# Editing a nanobody against a Tepidibacter DUF1659 protein

The surface this nanobody covers is made mostly of β-strands, with a loop at one side and the end of a helix at the other. It belongs to a DUF1659 domain-containing protein from Tepidibacter, and it mixes exposed backbone with hydrophobic and charged side chains.

Target sequence: MAVVKIPKESLIKLTFSLGLDEHGKEILRKKSLSHVKNDATDDNIYYVAKGISGLQQHTLMDVVRQDNSSLSE

Starting nanobody (VHH): QVQLQESGGGLVQAGGSLRLSCAVSGSIDSSYFLGWYRQAPGKQREFVASISSKGGSLYRDSVKGRFTISRDNAKNTVYLQMNSLKPEDTAVYYCNAARYRDGYFDGDDEYWGQGTQVTVSS

Co-folded model of the target and the binder:
Amino acid sequence: MAVVKIPKESLIKLTFSLGLDEHGKEILRKKSLSHVKNDATDDNIYYVAKGISGLQQHTLMDVVRQDNSSLSE
Amino acid sequence: QVQLQESGGGLVQAGGSLRLSCAVSGSIDSSYFLGWYRQAPGKQREFVASISSKGGSLYRDSVKGRFTISRDNAKNTVYLQMNSLKPEDTAVYYCNAARYRDGYFDGDDEYWGQGTQVTVSS
């Protein structure tokens, strides 16, 4: 029987800078967006991340898109 | 559920002092840091200080030596002693509880207070 790939919802991981600590290192905050449709475009995901950055008033350092799929018979 | 209530804000002259308090109701475990952020109008919300359940503290560079964070675990309360206040310290100060792991605050597992206004006049 052939193996079928079934796309699952995407997970988006955001990293924000909260400023510098007393040693000059970035103070980082991570946040996830779950339940993102797997057909959402990268552009739209990035605009949502920028919107979240504006609402939280924190500098957006990184946006990671994690796509997942299950494999079954 | 967890709720955070700030108090102690107000108006003070430059060079003065204020002590902020944040009472935590509900249960958080020992992996949560209690801390303070601030936001001036038109600026990004910025980290000020945070303290672990064991007393380890982390400060924003610009407040080190002037601000002291402390925690009373029996009262479930965090304090921010602010000395040598400057007009640029004027902001709404927010209490925060968040897990801290491997160099990051976990934004998916945090709580915020409603804020208390601090105004430093020149």

Numbering runs sequentially along each chain, without an antibody scheme. At the start, the binder's CDR3 loop lies along target residues Ile27 to Ser32. Its CDR2 and framework meet target Leu18 to Glu22, and the framework also reaches target Gln57 and His58.

Each design edits the template, meaning the best design so far. All structures and binding outcomes here are computer predictions rather than measurements.

## Design 1: Phe105Gln/Glu110Gln

The binder's Phe105 rests against target Ile27 and Arg29 and pairs its backbone with Leu28 and Lys30, while binder Glu110 forms a salt bridge with Arg29. Computationally, the binder carrying both glutamines binds far less favorably than the template. It has no reliable placement on the target. Losing a ring and a charge around Arg29 is a plausible cause, though their effects cannot be separated.

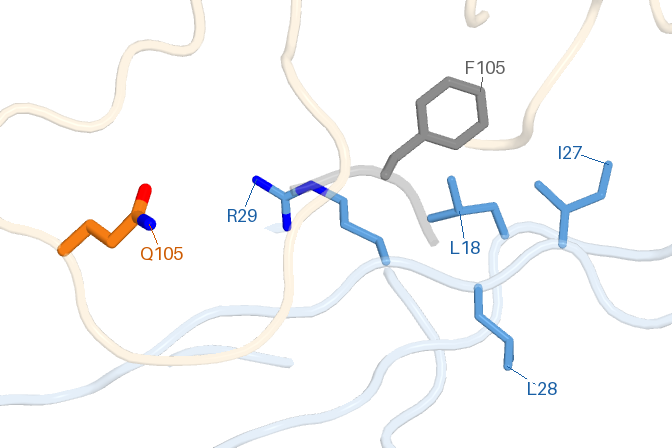
Phe105Gln overlaid on the template's pose near target Ile27 and Arg29, with the old side chain gray, the new one orange and target residues blue. Each close-up shows one of several predicted models, with close polar atoms joined by dashes; the discussion ignores those that don't recur across predictions.

## Design 2: Asp108Tyr/Glu110Leu

Binder Asp108 touches target Lys31 and hydrogen-bonds to Ser32, and binder Glu110 pairs with Arg29. Following these edits, the complex is predicted to be much less stable. No dependable arrangement emerges, perhaps because two acids are removed opposite a positively charged strand.

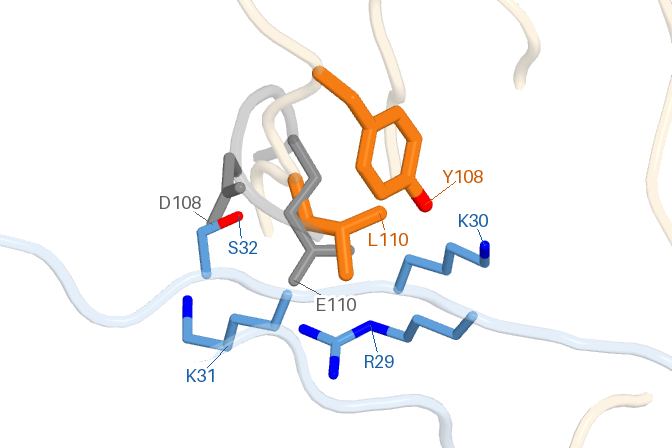
Asp108Tyr/Glu110Leu overlaid on the template's pose beside target Arg29 to Ser32.

## Design 3: Gly56Ser

Gly56, in the binder's CDR2, makes no lasting contact with the target. Serine here has an essentially neutral influence on predicted binding. Binder Tyr59 gains a contact with target Glu22, but the serine itself engages nothing, which probably explains the indifference. The template stays.

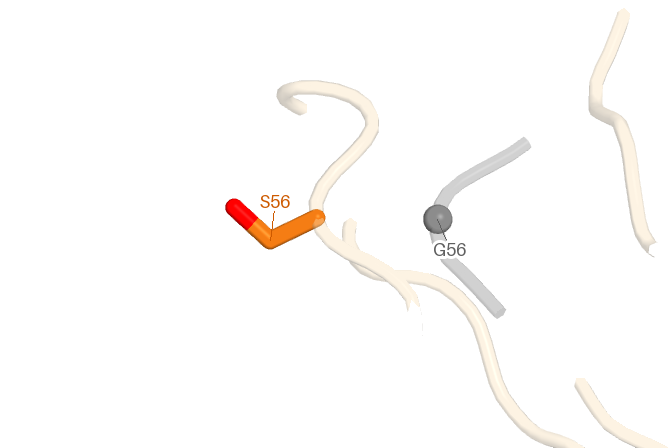
Gly56Ser, with no target residue near enough to draw.

## Design 4: Tyr59Leu

Binder Tyr59 holds target Glu22 through a hydrogen bond between their backbones. Computationally, the binder carrying leucine binds more favorably than the template.

Leu59 keeps that bond and also packs against Glu22. Elsewhere, binder Arg60 meets target Gly19, binder Asp61 meets Leu20, and binder Asp108 gains a salt bridge with Lys31. The smaller side chain may let this stretch settle closer to the target. Tyr59Leu joins the template.

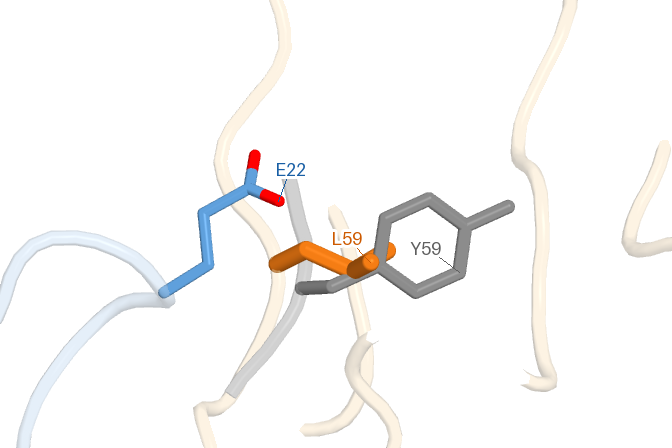
Tyr59Leu beside target Glu22.

## Design 5: Phe105Tyr/Gly107Ala

Binder Phe105 lies against target Ile27 and Arg29, while Gly107 offers only a backbone hydrogen bond to Lys30. Following the two edits, the modelled complex is less stable.

Ala107 adds contacts with target Arg29 and Lys31, but Tyr105 loses Arg29, and framework contacts with Gly19, Leu20 and Glu22 drop away. The added hydroxyl may displace the ring, although either edit could be responsible.

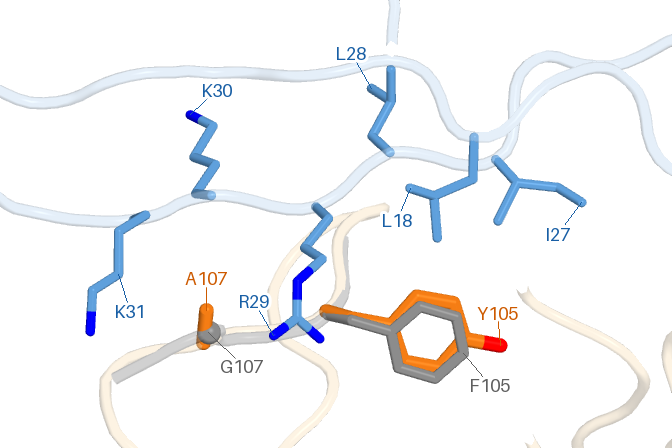
Phe105Tyr/Gly107Ala with target Leu18 and Ile27 to Lys31.

## Design 6: Gly107Trp

Binder Gly107, bonded to the backbone of target Lys30, now receives the largest side chain. This edit within CDR3 is predicted to favor binding.

Trp107 keeps the backbone bond and reaches target Phe16, Arg29, Lys31, Ile52 and Gln56. Its indole probably fills a space between the strands and the helix, burying enough nonpolar surface to outweigh binder Asp108's reduced contact with Ser32. The template now carries Tyr59Leu/Gly107Trp.

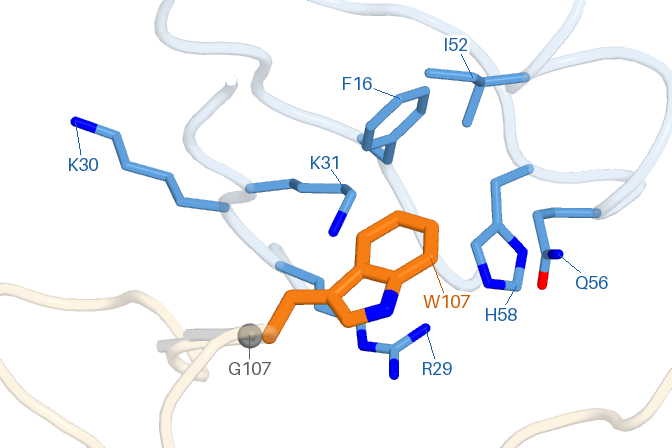
Gly107Trp among target Phe16, Arg29, Lys31, Ile52 and Gln56.

## Design 7: Leu58Tyr

Binder Leu58 only grazes target Asp21. Computationally, the binder carrying tyrosine here binds less favorably than the template. Tyr58 lies against target Asp21 and Ile27, and binder Leu59 gains a hydrogen bond to Glu22, but binder Asp61 loses its packing with Leu20. The ring may gain its contacts at the expense of the neighboring fit.

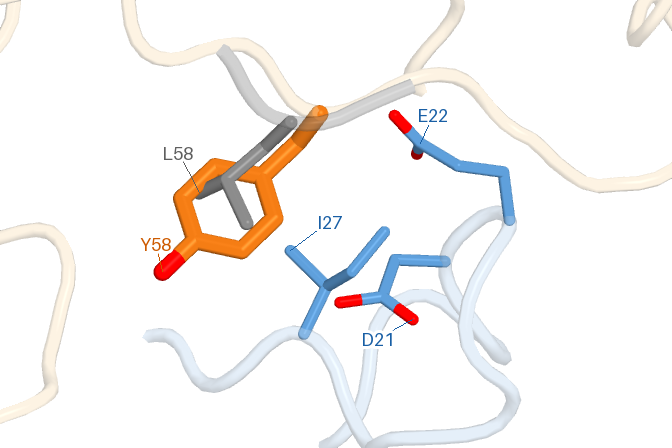
Leu58Tyr near target Asp21, Glu22 and Ile27.

## Design 8: Gly56Ser

This edit returns on the current template, where binder Gly56 still has no steady partner. Following it, the complex is predicted to be about equally stable. Ser56 likewise stays clear of the target, so it probably has little to contribute, and it is not kept.

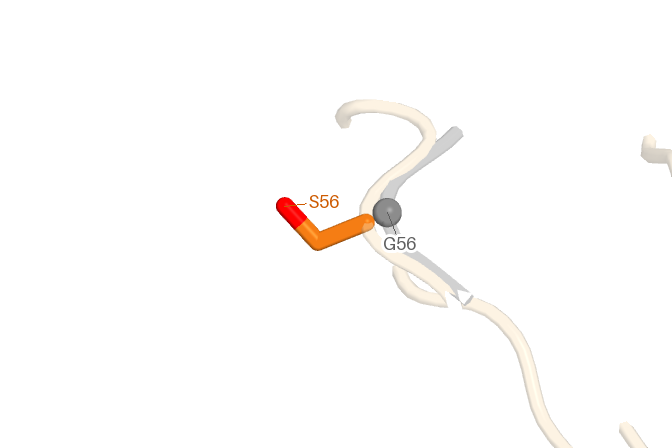
Gly56Ser, with no target residue within drawing range.

## Design 9: Leu58Ser/Phe105Tyr

Binder Leu58 brushes target Asp21, and Phe105 covers Ile27 and Arg29. Together, these edits within the binding region disfavor binding in the prediction.

Ser58 only skims target Asp21 and Glu22, and the binder's Arg60 and Asp61 lose contacts with Leu18 and Leu20. Tyr105 again loses Arg29, which suggests the hydroxyl fits poorly, though neither design tests it alone.

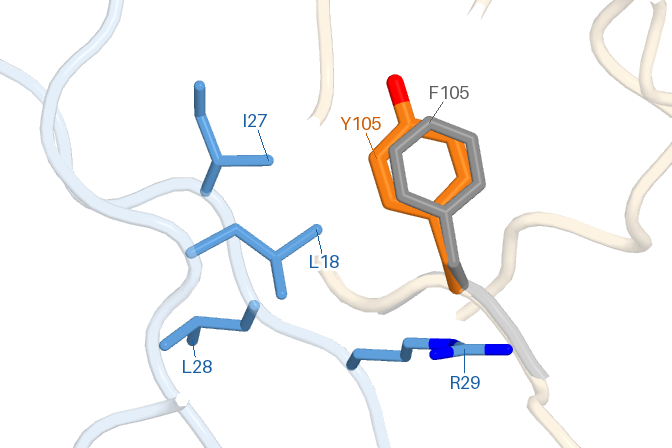
Phe105Tyr near target Leu18, Ile27, Leu28 and Arg29.

## Design 10: Leu58Ala

Binder Leu58, in light contact with target Asp21, is trimmed to a methyl group. Computationally, this binder binds far less favorably than the template.

Ala58 scarcely reaches target Glu22. The same framework contacts with Leu18 and Leu20 disappear, and binder Gln44 moves a hydrogen bond from target Leu55 to Gln57. Leucine may support the local shape, but its own contacts do not explain so large a loss.

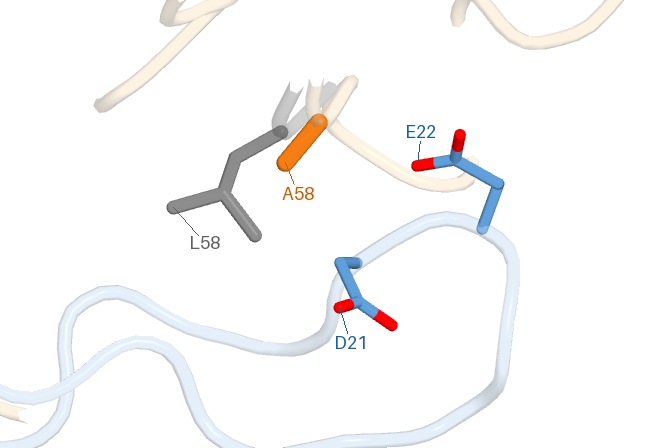
Leu58Ala beside target Asp21 and Glu22.

## Design 11: Asp108Tyr

Binder Asp108 forms a salt bridge with target Lys31 and a hydrogen bond to the backbone of Ser32. Following this single edit, the modelled complex is far less stable. The binder finds no convincing position. A small carboxylate can serve both partners at once, which a bulky, neutral tyrosine probably cannot.

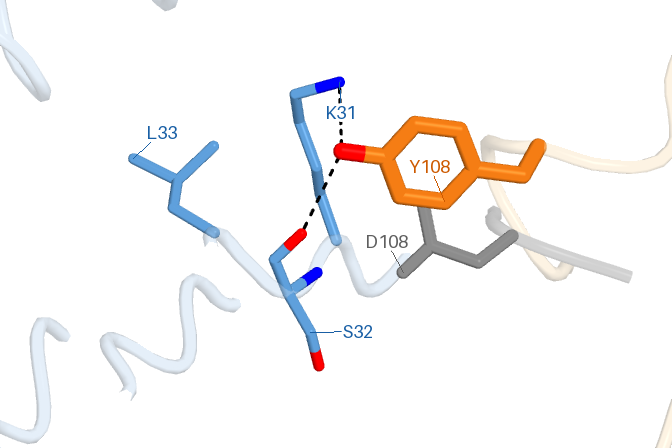
Asp108Tyr near target Lys31, Ser32 and Leu33.

## Design 12: Trp107Tyr/Asp108Gln

Binder Trp107 spans the target's strands and helix, touching Phe16 and Ile52 among others, while Asp108 pairs with Lys31. These edits within CDR3 are predicted to strongly disfavor binding. No trustworthy bound structure results. The smaller ring, the missing charge or both could be responsible.

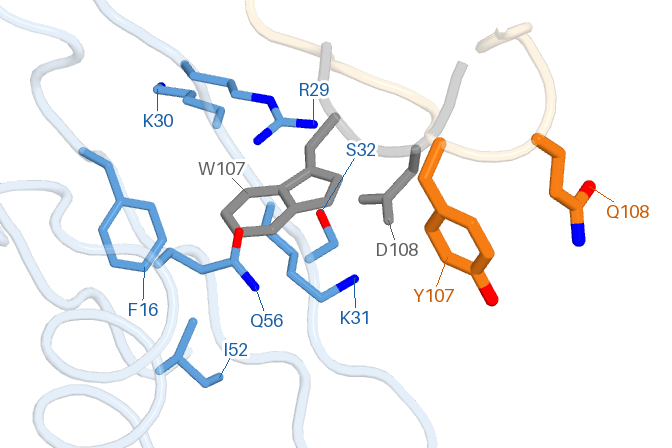
Trp107Tyr/Asp108Gln overlaid on the template's pose among target Phe16, Lys31, Ser32 and Ile52.

## Design 13: Tyr104Arg

Binder Tyr104 leans on target Leu28 and Lys30. Computationally, the binder carrying arginine binds much less favorably than the template. Its position on the target becomes uncertain. One likely reason is that a positive charge next to Lys30 is repelled by an already basic strand.

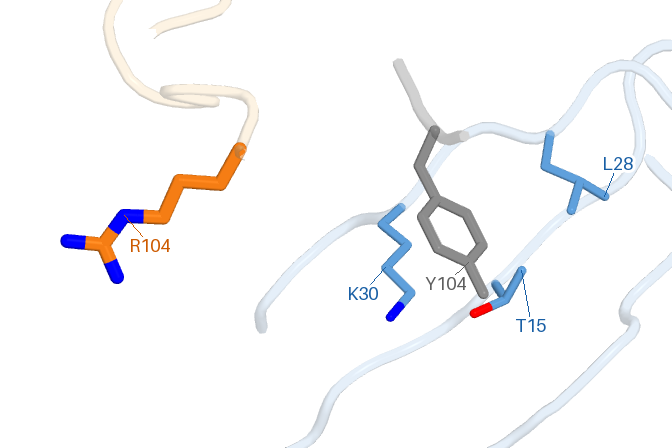
Tyr104Arg overlaid on the template's pose near target Thr15, Leu28 and Lys30.

## Design 14: Phe105Gly

Binder Phe105 sets its ring against target Ile27 and Arg29, with backbone bonds to Leu28 and Lys30. Following the change to glycine, the complex is predicted to be far less stable. No well-defined binding mode remains. Glycine removes the packing and probably loosens the backbone that pairs with the target strand.

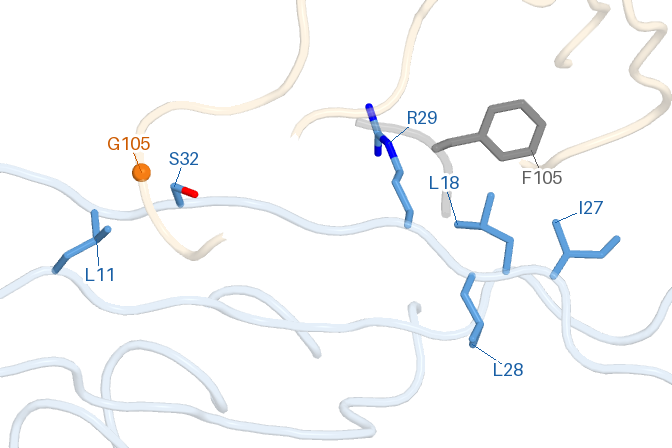
Phe105Gly overlaid on the template's pose near target Leu18, Ile27, Leu28 and Arg29.

## Design 15: Phe105Leu

The same binder ring, lying on target Ile27 and Arg29, now gives way to a branched hydrophobic side chain. This edit disfavors predicted binding.

Leu105 keeps the same partners and backbone bonds, but the binder shifts. Its Tyr37 picks up target Arg29 and its Ser57 bonds to Glu22, while its Gln44 loses contacts with Leu55, Gln56 and Gln57. Phenylalanine's flat shape may help set the angle of the whole binder.

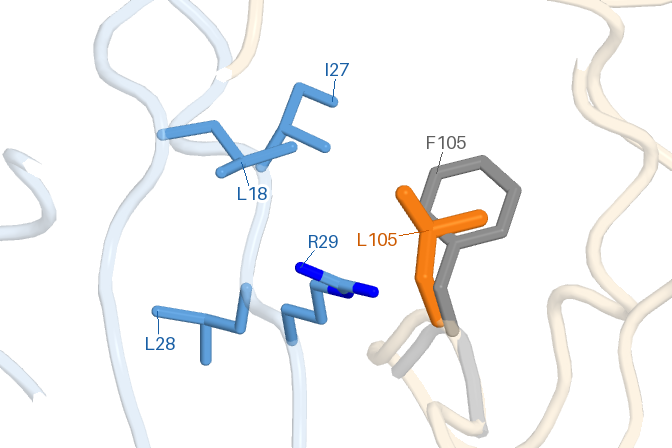
Phe105Leu with target Leu18, Ile27, Leu28 and Arg29.

## Design 16: Leu58Tyr/Tyr104Ala

Binder Leu58 lightly touches target Asp21, and Tyr104 sits against Leu28 and Lys30. Computationally, the binder carrying both edits binds more favorably than the template.

Tyr58 rests on target Ile27, Ala104 touches Arg29 as well as Leu28 and Lys30, and binder Leu59 adds a hydrogen bond to Glu22. Leu58Tyr alone is unfavorable on this same template, so the gain points to Tyr104Ala, by itself or in concert with Tyr58. A small, neutral residue may let CDR3 lie closer to the strand. Both edits join the template.

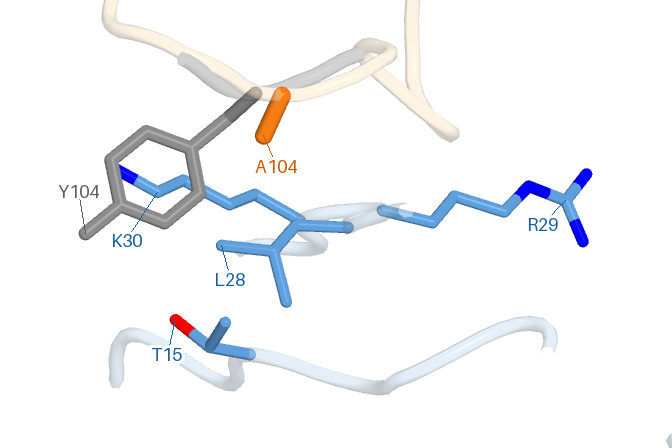
Tyr104Ala near target Thr15, Leu28, Arg29 and Lys30.

## Design 17: Leu59Tyr/Gly103Pro

Binder Leu59 hydrogen-bonds through its backbone to target Glu22, and Gly103 just grazes Leu28. Following these edits, the computed complex is much less stable. The binder cannot be placed with confidence. Restoring tyrosine undoes an earlier gain, and proline may distort CDR3 as it approaches the strand, but their shares are unknown.

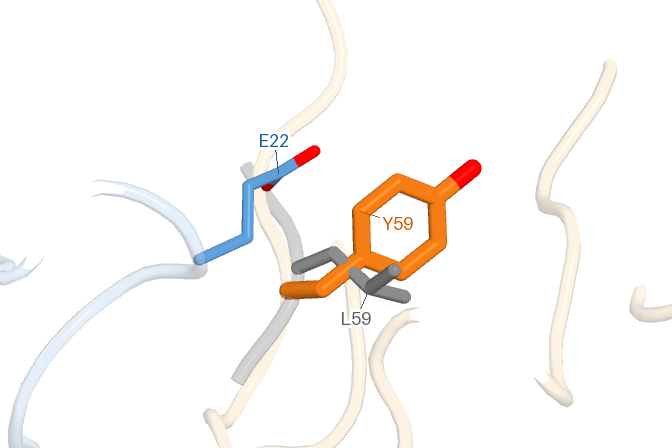
Leu59Tyr overlaid on the template's pose beside target Glu22.

## Design 18: Tyr58Phe/Asp108Phe

Binder Tyr58 touches target Ile27, while Asp108 engages Lys31 and the backbone of Ser32. Phenylalanine at both positions is predicted to strongly disfavor binding. Phe58 keeps the Ile27 contact, whereas Phe108 has no steady partner. Losing the aspartate is the likelier cause, in line with Asp108Tyr alone.

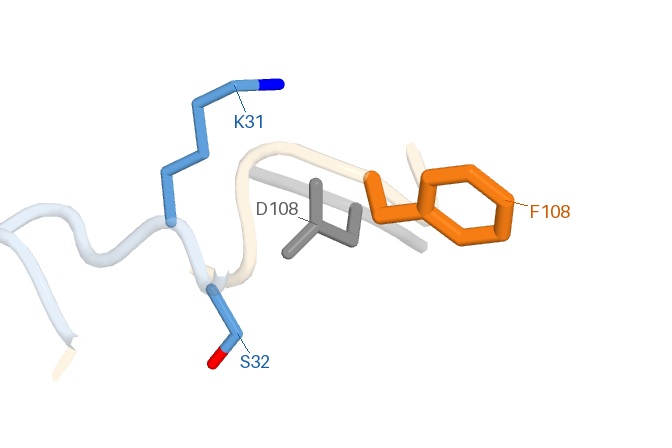
Asp108Phe beside target Lys31 and Ser32.

## Design 19: Trp107Tyr

In this template, binder Trp107 contacts target Phe16, Arg29, Lys31, Ile52, Gln56 and His58. Computationally, the binder carrying tyrosine binds far less favorably than the template.

No reliable complex forms. Tyrosine may fill the space poorly and push a hydroxyl among nonpolar groups. Lost bulk alone seems insufficient as a reason, since earlier designs dock with glycine or alanine here.

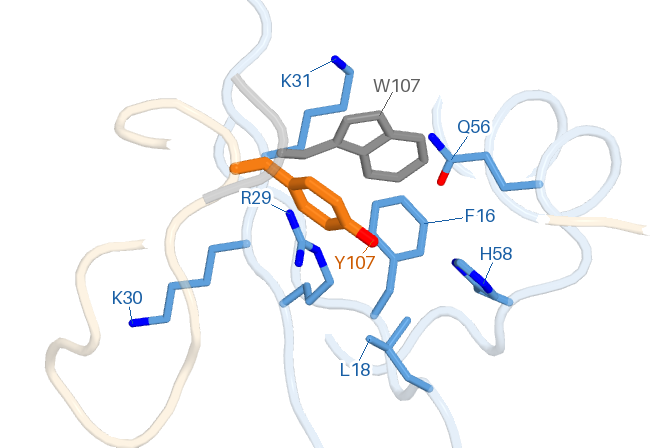
Trp107Tyr among target Phe16, Arg29, Lys31, Gln56 and His58.

## The final design: Leu58Tyr/Tyr59Leu/Tyr104Ala/Gly107Trp

Design 16 is the best overall. Its predicted binding is far better than the starting nanobody's, and its interface is modelled with moderate confidence.

Final sequence: QVQLQESGGGLVQAGGSLRLSCAVSGSIDSSYFLGWYRQAPGKQREFVASISSKGGSYLRDSVKGRFTISRDNAKNTVYLQMNSLKPEDTAVYYCNAARYRDGAFDWDDEYWGQGTQVTVSS

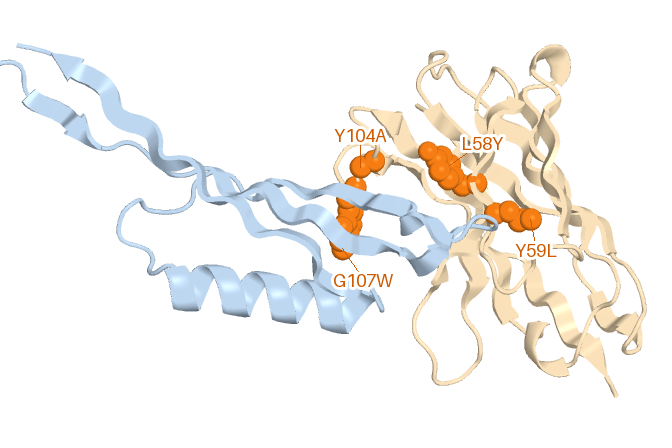
The whole final complex, with the target pale blue, the binder pale orange and side chains that differ from the start as orange spheres.

## What this target wants from a binder

The predictions favor a CDR3 that pairs its backbone with target Leu28 and Lys30 and fits its side chains to that strand. They prefer phenylalanine at binder position 105, against target Ile27 and Arg29, tryptophan at 107, reaching Phe16 and the helix, and aspartate at 108, for Lys31 and Ser32. Small, neutral alanine suits position 104, at least alongside Tyr58. Binder Glu110 keeps its salt bridge with target Arg29, although no design tests it alone.

In a second patch, binder residues 59 to 61 hydrogen-bond to the target's backbone from Leu18 to Glu22, and leucine is favored over tyrosine at 59. Position 58 depends on context, with tyrosine coming out ahead only together with Ala104. Position 56 accepts glycine or serine about equally.

The predictions argue against arginine at binder position 104, glycine or leucine at 105 (and probably tyrosine), tyrosine at 107, alanine at 58, and giving up the acid at 108. At 105 and 107, even seemingly conservative swaps are costly, so shape appears to matter as well as hydrophobicity.